Client: The site on this bacterial four-helix bundle protein mixes hydrophobic side chains with lysines and glutamate, so a binder has to cover greasy surface while accommodating the charges around it.

The target sequence is: MNNKEFAKQLEVRTRLFGISVIKLSATLPNTIEGKVIRNQITKSGTSIGANYREANRSRSKKDFKNKIKISESEASETEYWLEIINDLNWVESKQLNTIIKEAKELLALFTSIANKL

The starting nanobody is: EVQLVESGGGVVQPGRSLRLSCAASGFTFSSHYMHWVRQAPGKGLEWIGYIAKDGSTLYNPSLKSLVTISRDDSTNTLYLQMNSLRAEDTAIYYCAKDNDDYDEPYDYGFNFYWGKGTLVTVSS

Structure prediction before any mutation:
Amino acid sequence: MNNKEFAKQLEVRTRLFGISVIKLSATLPNTIEGKVIRNQITKSGTSIGANYREANRSRSKKDFKNKIKISESEASETEYWLEIINDLNWVESKQLNTIIKEAKELLALFTSIANKL
Amino acid sequence: EVQLVESGGGVVQPGRSLRLSCAASGFTFSSHYMHWVRQAPGKGLEWIGYIAKDGSTLYNPSLKSLVTISRDDSTNTLYLQMNSLRAEDTAIYYCAKDNDDYDEPYDYGFNFYWGKGTLVTVSS
């Protein structure tokens, strides 16, 4: 097992998560409040992987840590929007719980990376 | 030379508990974060959690109710306690040492020295 492979798997995982958020956002109500949440969660959900990919192109530990903290923040924000969607009952709970679980796992992963730096 | 040797794997029935051990040598064990990672058949790597130098832990939230990570700095041993095991917990379980050396761009993240892994099969 090697670290490059683990990092590549996480890049794929975060990209797939961003896609799942985009698909979820397409199912939100076509109301003013639904469009606001759609915009917010699409931005935050796709930014997790975008920033992680950039972090893996860093040439200093400090720059890497800064970018990881952004991915961590975006994961936390994405979880928040998912909780709002759940509290409003806009999406079936079973489908939504799968995405919430992934957001929580990604948040914990980025927190663990940031904490050891 | 850093060595990490996992033990305690095997076949276990659903609902049972299992404790894995990781014997560490070749570094100052008490000075490092230690991690558990697993890989189920046909799946990618799944991070389980870490235990910090001071004994504080952080877990994958999906596994938090299943697992407890502990360390014994006097014996240089890392532990993973798993409870209420299910078939989906079948995996190779890896002990991993955090490393401060950064030779490649990908080394800044989880820059681990990896153990060989121990197979846990949860089967009735």

Consultant: Every structure and outcome here is computed, and none is measured. Numbering runs sequentially along each chain, not by an antibody scheme. Initially, the nanobody's framework and CDR2 lie along the target's last helix, while CDR1 and CDR3 meet target Lys116. CDR3 and the framework also reach the target's amino terminus.

Client: Would F112Y help or hurt the interaction?

Consultant: It is predicted to hurt. This CDR3 residue keeps its backbone hydrogen bond to target Asn3 and adds contact with target Lys116. The new hydroxyl may cost more to desolvate than that contact repays. The starting design remains the incumbent.

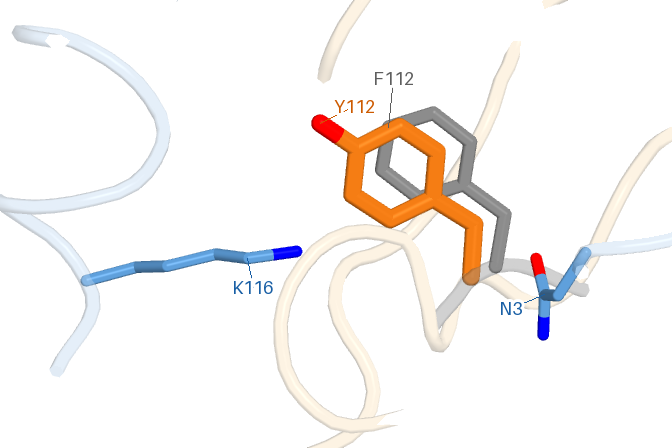
F112Y is shown with the old side chain in gray, the new one in orange, and target Asn3 and Lys116 in blue. Here and below, any dashes link polar atoms that lie close in one sampled model; the description keeps to bonds found in a majority of the models.

Client: Would the F110L variant bind less well than the incumbent?

Consultant: Yes, less well, by prediction. Phe110 in CDR3 rests against target Phe6, Leu109 and Ile113, and leucine loses the Leu109 contact. The smaller side chain probably covers this hydrophobic patch less completely.

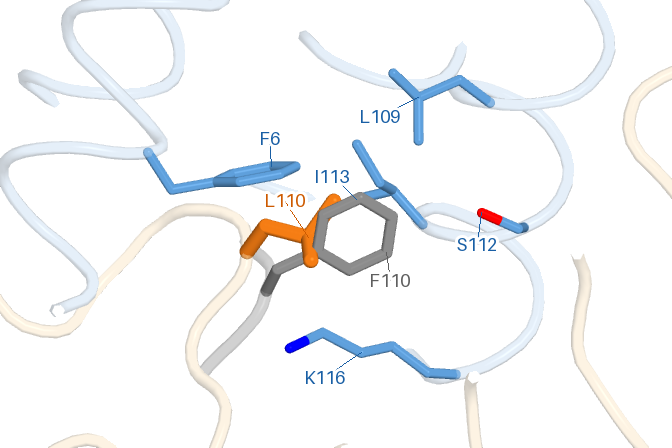
F110L is shown among target Phe6, Leu109, Ser112, Ile113 and Lys116.

Client: Could D107E give the binder a tighter hold?

Consultant: Yes, a tighter hold is predicted, and this variant becomes the incumbent. Neither acid at this CDR3 position touches the target consistently, although binder Phe112 gains contact with target Phe6. The extra methylene may shift the loop, but no direct contact explains the gain.

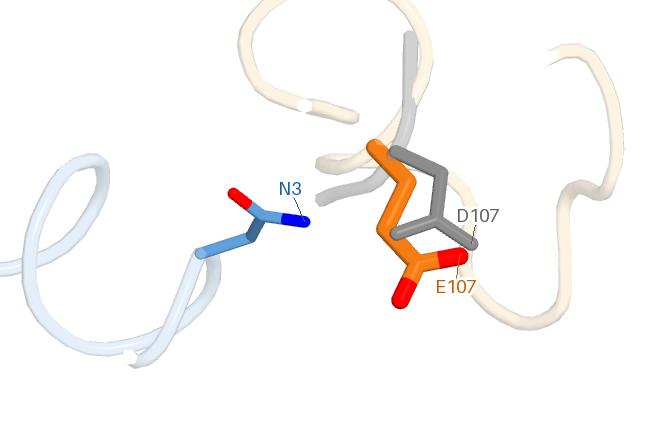
D107E is shown with target Asn3.

Client: Can you tell me whether N111Y damages the interface?

Consultant: Yes, predicted binding suffers greatly. Asn111 in CDR3 only grazes target Asn3, whereas tyrosine meets target Phe6 and Phe64 and hydrogen-bonds to target Tyr52. Elsewhere, binder Trp114 gains contact with target Asn2, and binder Ser62 loses its packing against target Glu105. Despite the added contacts, fitting the ring may strain the interface.

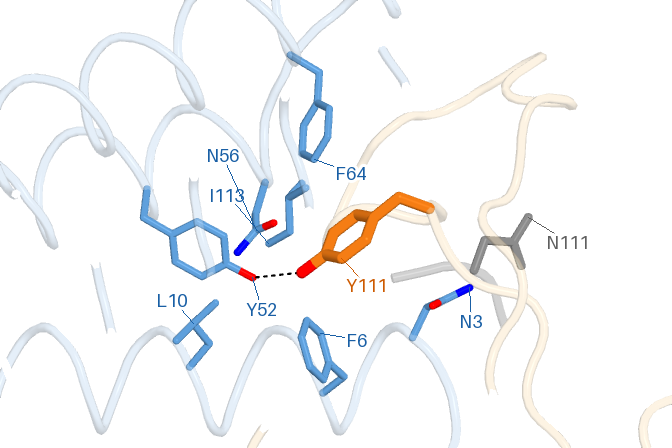
N111Y is shown with target residues including Asn3, Phe6, Tyr52 and Phe64.

Client: Does L58V raise, lower or preserve binding?

Consultant: It lowers predicted binding sharply. Leu58 in CDR2 lies against target Thr111 and Ser112, and the valine variant cannot be placed reliably. Valine is shorter and branches nearer the backbone, so it may fail to reach that helix.

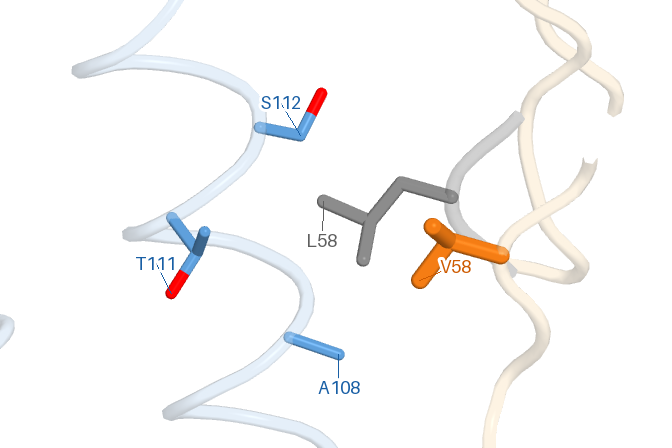
L58V is shown beside target Ala108, Thr111 and Ser112.

Client: Would G109F help or hurt?

Consultant: It is expected to hurt badly. Gly109 in CDR3 makes a backbone hydrogen bond to target Lys116, and with phenylalanine no dependable binding arrangement emerges. A large ring probably crowds the interface or distorts the loop.

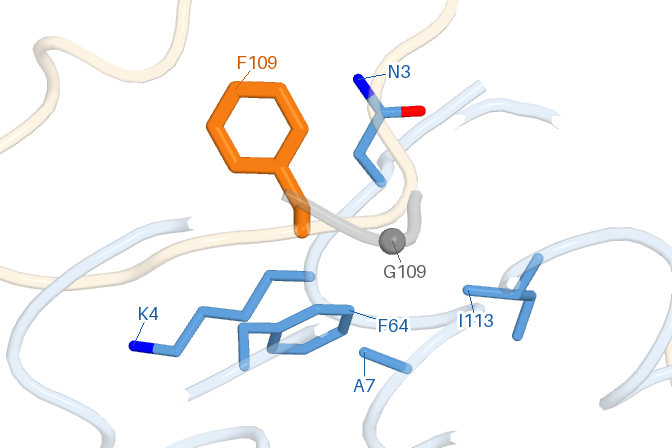
G109F is laid onto the earlier design's pose, with target Asn3, Lys4, Ala7, Phe64 and Ile113.

Client: Would Y106A bind less well than the incumbent?

Consultant: Yes, its computed binding is weaker. Tyr106 in CDR3 touches target Lys4, Ala7 and Asn56, while alanine makes no lasting contact. Binder Phe112 also comes away from target Phe6, suggesting that the effect spreads along the loop.

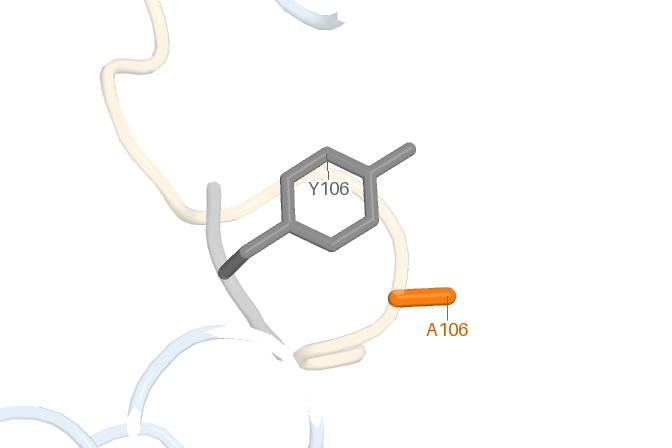
Y106A is shown with the old binder laid onto the new pose and no target residue close enough to draw.

Client: Could F112E tighten the hold?

Consultant: No, the modelled hold is far looser. Binder Phe112 has a backbone hydrogen bond to target Asn3 and leans on target Phe6, while glutamate leaves the pose uncertain. A carboxylate is presumably a poor replacement beside that hydrophobic ring.

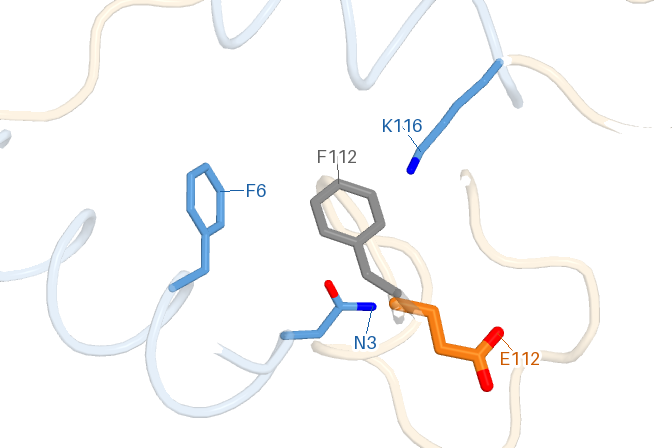
F112E is shown with target Asn3, Phe6 and Lys116.

Client: Does Y106E damage the interface?

Consultant: Yes, binding is predicted to suffer. Glutamate gives up the tyrosine's contacts with target Lys4, Ala7 and Asn56, and it forms no steady salt bridge with the lysine in return.

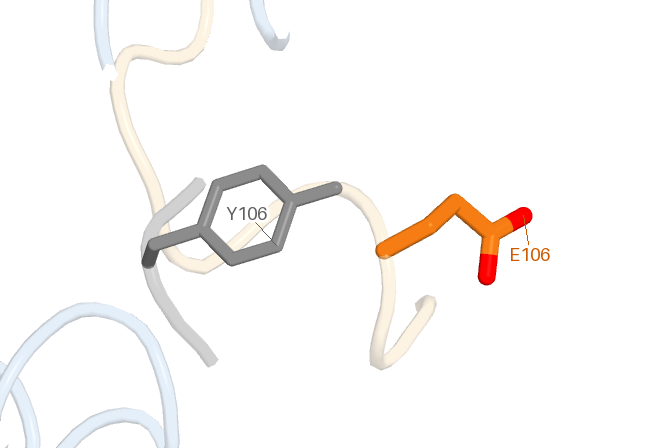
Y106E is shown with the old binder overlaid on the new pose and no target residue within drawing range.

Client: Does Y106N raise, lower or preserve binding?

Consultant: It lowers computed binding. Neutral, polar asparagine also loses the tyrosine's contacts. Binder Asn111 gains a hydrogen bond to target Asn3, but binder Phe112 parts from target Phe6.

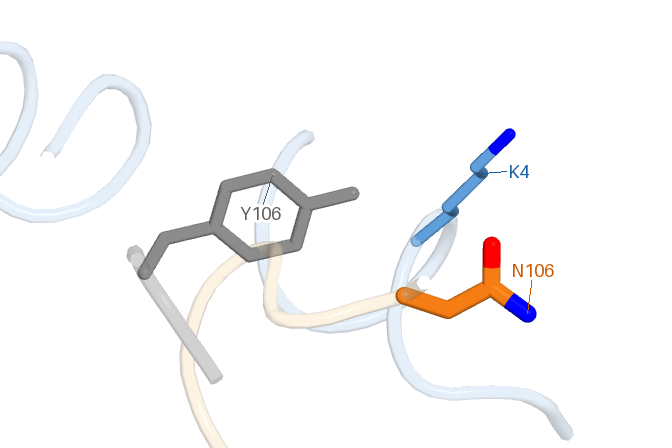
Y106N is shown near target Lys4, with the old binder laid onto the new pose.

Client: Would Y106D help or hurt?

Consultant: Neither, really: predicted binding is similar, and the incumbent stays. Aspartate loses the tyrosine's contacts just as alanine, glutamate and asparagine do, so that loss alone cannot account for their results. The contacts do not explain why aspartate is tolerated.

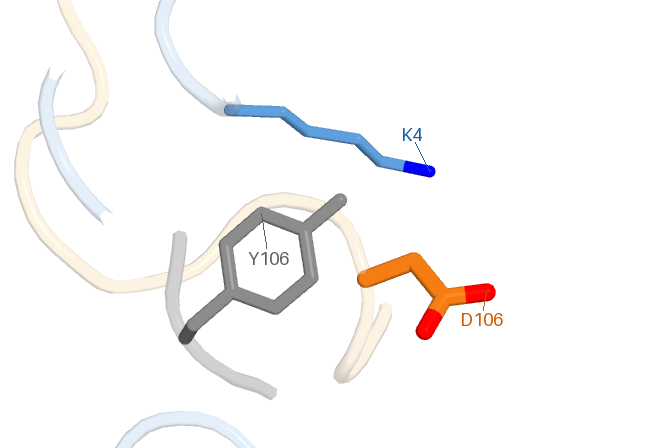
Y106D is shown near target Lys4, with the old binder overlaid on the new pose.

Client: Would the Y33D variant bind less well?

Consultant: Yes, far less well in the prediction. Tyr33 in CDR1 lies against target Lys116, and the aspartate variant has no trustworthy pose. An acid might seem a natural partner for lysine, but lysine also has a long hydrocarbon stem, which a ring probably covers better.

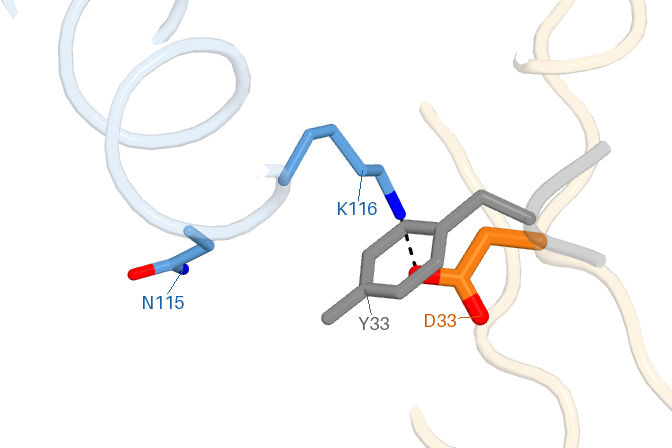
Y33D is shown beside target Asn115 and Lys116.

Client: Could G109A give a tighter hold?

Consultant: Yes, the predicted hold is tighter, making D107E+G109A the incumbent. The glycine's backbone hydrogen bond to target Lys116 gives way to alanine packing against target Phe64. A methyl group seems to fit a space that cannot take phenylalanine, and it may also stiffen the loop.

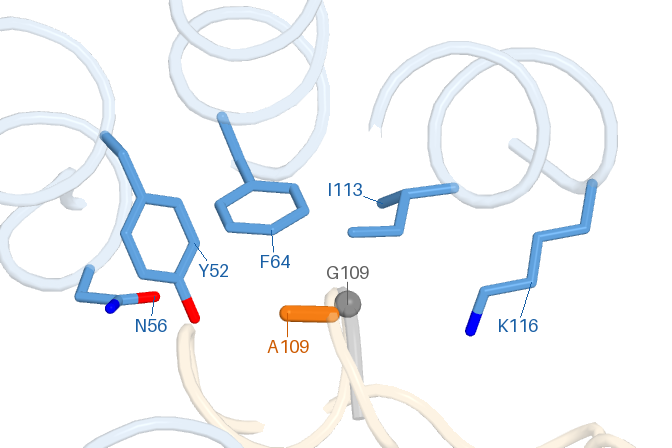
G109A is shown among target Tyr52, Asn56, Phe64, Ile113 and Lys116.

Client: Can you tell me whether D98E damages the interface?

Consultant: Yes, modelled binding suffers severely. Asp98 in CDR3 sits against target Lys116 and forms a salt bridge with it, whereas glutamate yields no reliable complex. The charge is unchanged, so the pairing probably depends on aspartate's shorter reach.

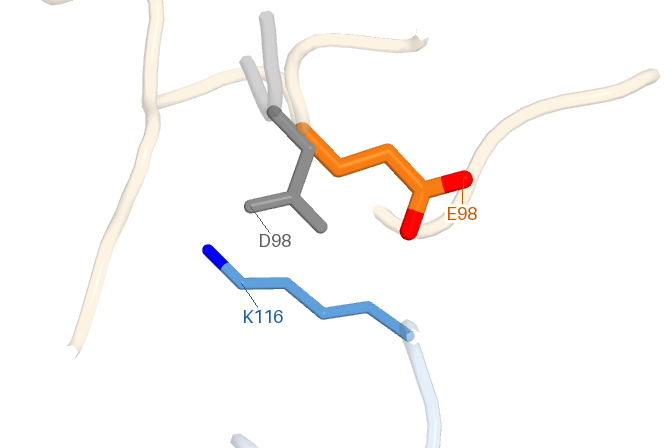
D98E is shown with target Lys116.

Client: Does F112S raise, lower or preserve binding?

Consultant: It lowers expected binding greatly. Serine removes the ring that meets target Phe6, and the pose is too uncertain to say whether the backbone bond to target Asn3 survives. Taken with tyrosine and glutamate, this suggests that the position prefers a nonpolar ring.

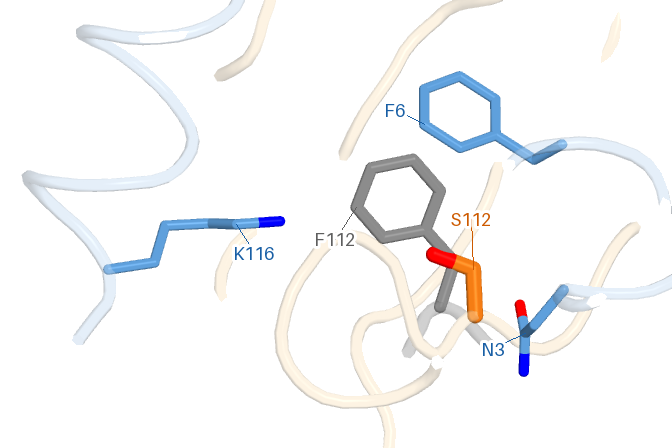
F112S is shown with target Asn3, Phe6 and Lys116.

Client: Would Y106R help or hurt?

Consultant: It is predicted to help, and Y106R+D107E+G109A becomes the incumbent. The tyrosine, by now touching target Lys4 and Asn56, is replaced by an arginine lying against target Phe64. Binder Tyr102 gains contact with target Phe64, Ile113 and Lys116, while packing is lost between binder Asp98 and target Lys116, and between binder Phe112 and target Phe6. Arginine pairs well with aromatic rings, but the benefit may also come from the loop resettling.

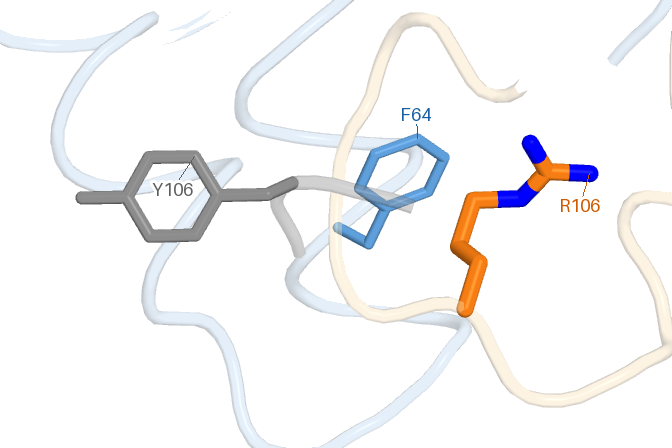
Y106R is shown beside target Phe64, with the old binder laid onto the new pose.

Client: Would D103N bind less well than the incumbent?

Consultant: Yes, weaker binding is predicted. Asp103 in CDR3 forms a salt bridge with target Lys65, while the similarly sized amide finds no steady partner. Binder Tyr102 leaves target Phe64, Ile113 and Lys116 for target Lys61, although binder Ala109 gains contact with target Ile113 and a backbone hydrogen bond to target Lys116. The charge pair probably anchors this stretch of loop.

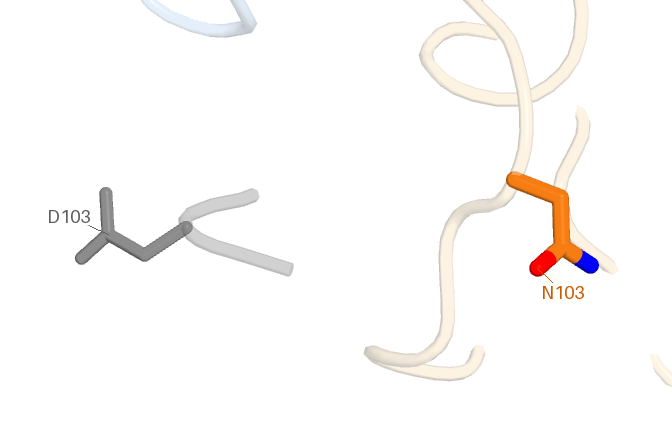
D103N is shown with the old binder overlaid on the new pose and no target residue near enough to draw.

Client: Could Y102E tighten the hold?

Consultant: No, the computed hold is looser. Tyr102 in CDR3 covers target Phe64, Ile113, Lys116 and Leu117, and glutamate keeps none of these contacts, plausibly because the patch is largely hydrophobic. Binder Asp98 and Phe112 regain their packing, but binder Phe110 loses contact with target Tyr52, and binder Asn111 loses its hydrogen bond to target Asn3.

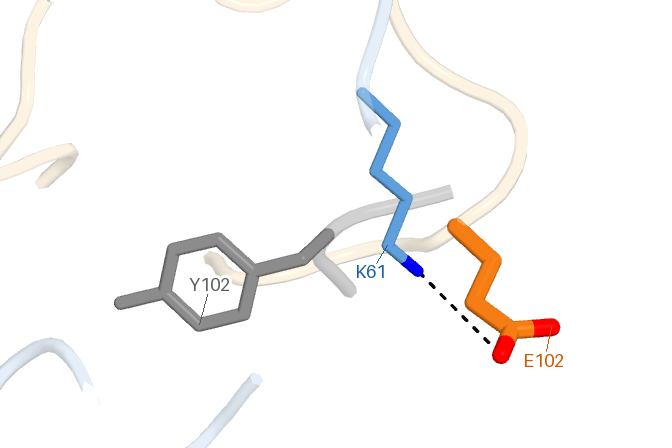
Y102E is shown near target Lys61, with the old binder laid onto the new pose.

Client: Which design is best overall?

Consultant: Y106R+D107E+G109A, which is predicted to bind far better than the start and has a confidently modelled interface. All three substitutions lie in CDR3.

Its sequence is: EVQLVESGGGVVQPGRSLRLSCAASGFTFSSHYMHWVRQAPGKGLEWIGYIAKDGSTLYNPSLKSLVTISRDDSTNTLYLQMNSLRAEDTAIYYCAKDNDDYDEPREYAFNFYWGKGTLVTVSS

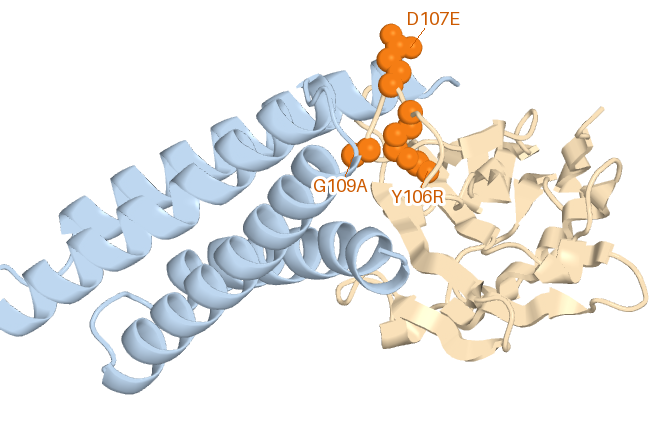
The whole final complex is shown with the target in pale blue, the binder in pale orange, and the Y106R+D107E+G109A side chains as orange spheres.

Client: What does this target want from a binder?

Consultant: The predictions favor aromatic cover for its hydrophobic surface, with binder Phe110 against target Phe6, Leu109 and Ile113, and binder Tyr102 against target Phe64 and Ile113. Around that same Phe64, they favor a long arginine at binder position 106 and a small alanine at 109. The binder also does best with Phe112 and Glu107, although direct side-chain contacts in the final complex explain neither.

For the charges, they favor binder Asp103 paired with target Lys65, and binder Asp98 and Tyr33 together at target Lys116. Along the target's last helix, the binder's Leu58 is preferred to valine, while its Trp47, Tyr50 and Pro61 make contacts that no variant tests.

They argue against large rings at binder positions 109 and 111, smaller side chains at 58 and 110, added polarity at 112, and acids in place of the tyrosines at 33 and 102. Even conservative substitutions at the salt bridges, lengthening binder Asp98 or neutralizing binder Asp103, are predicted to weaken binding.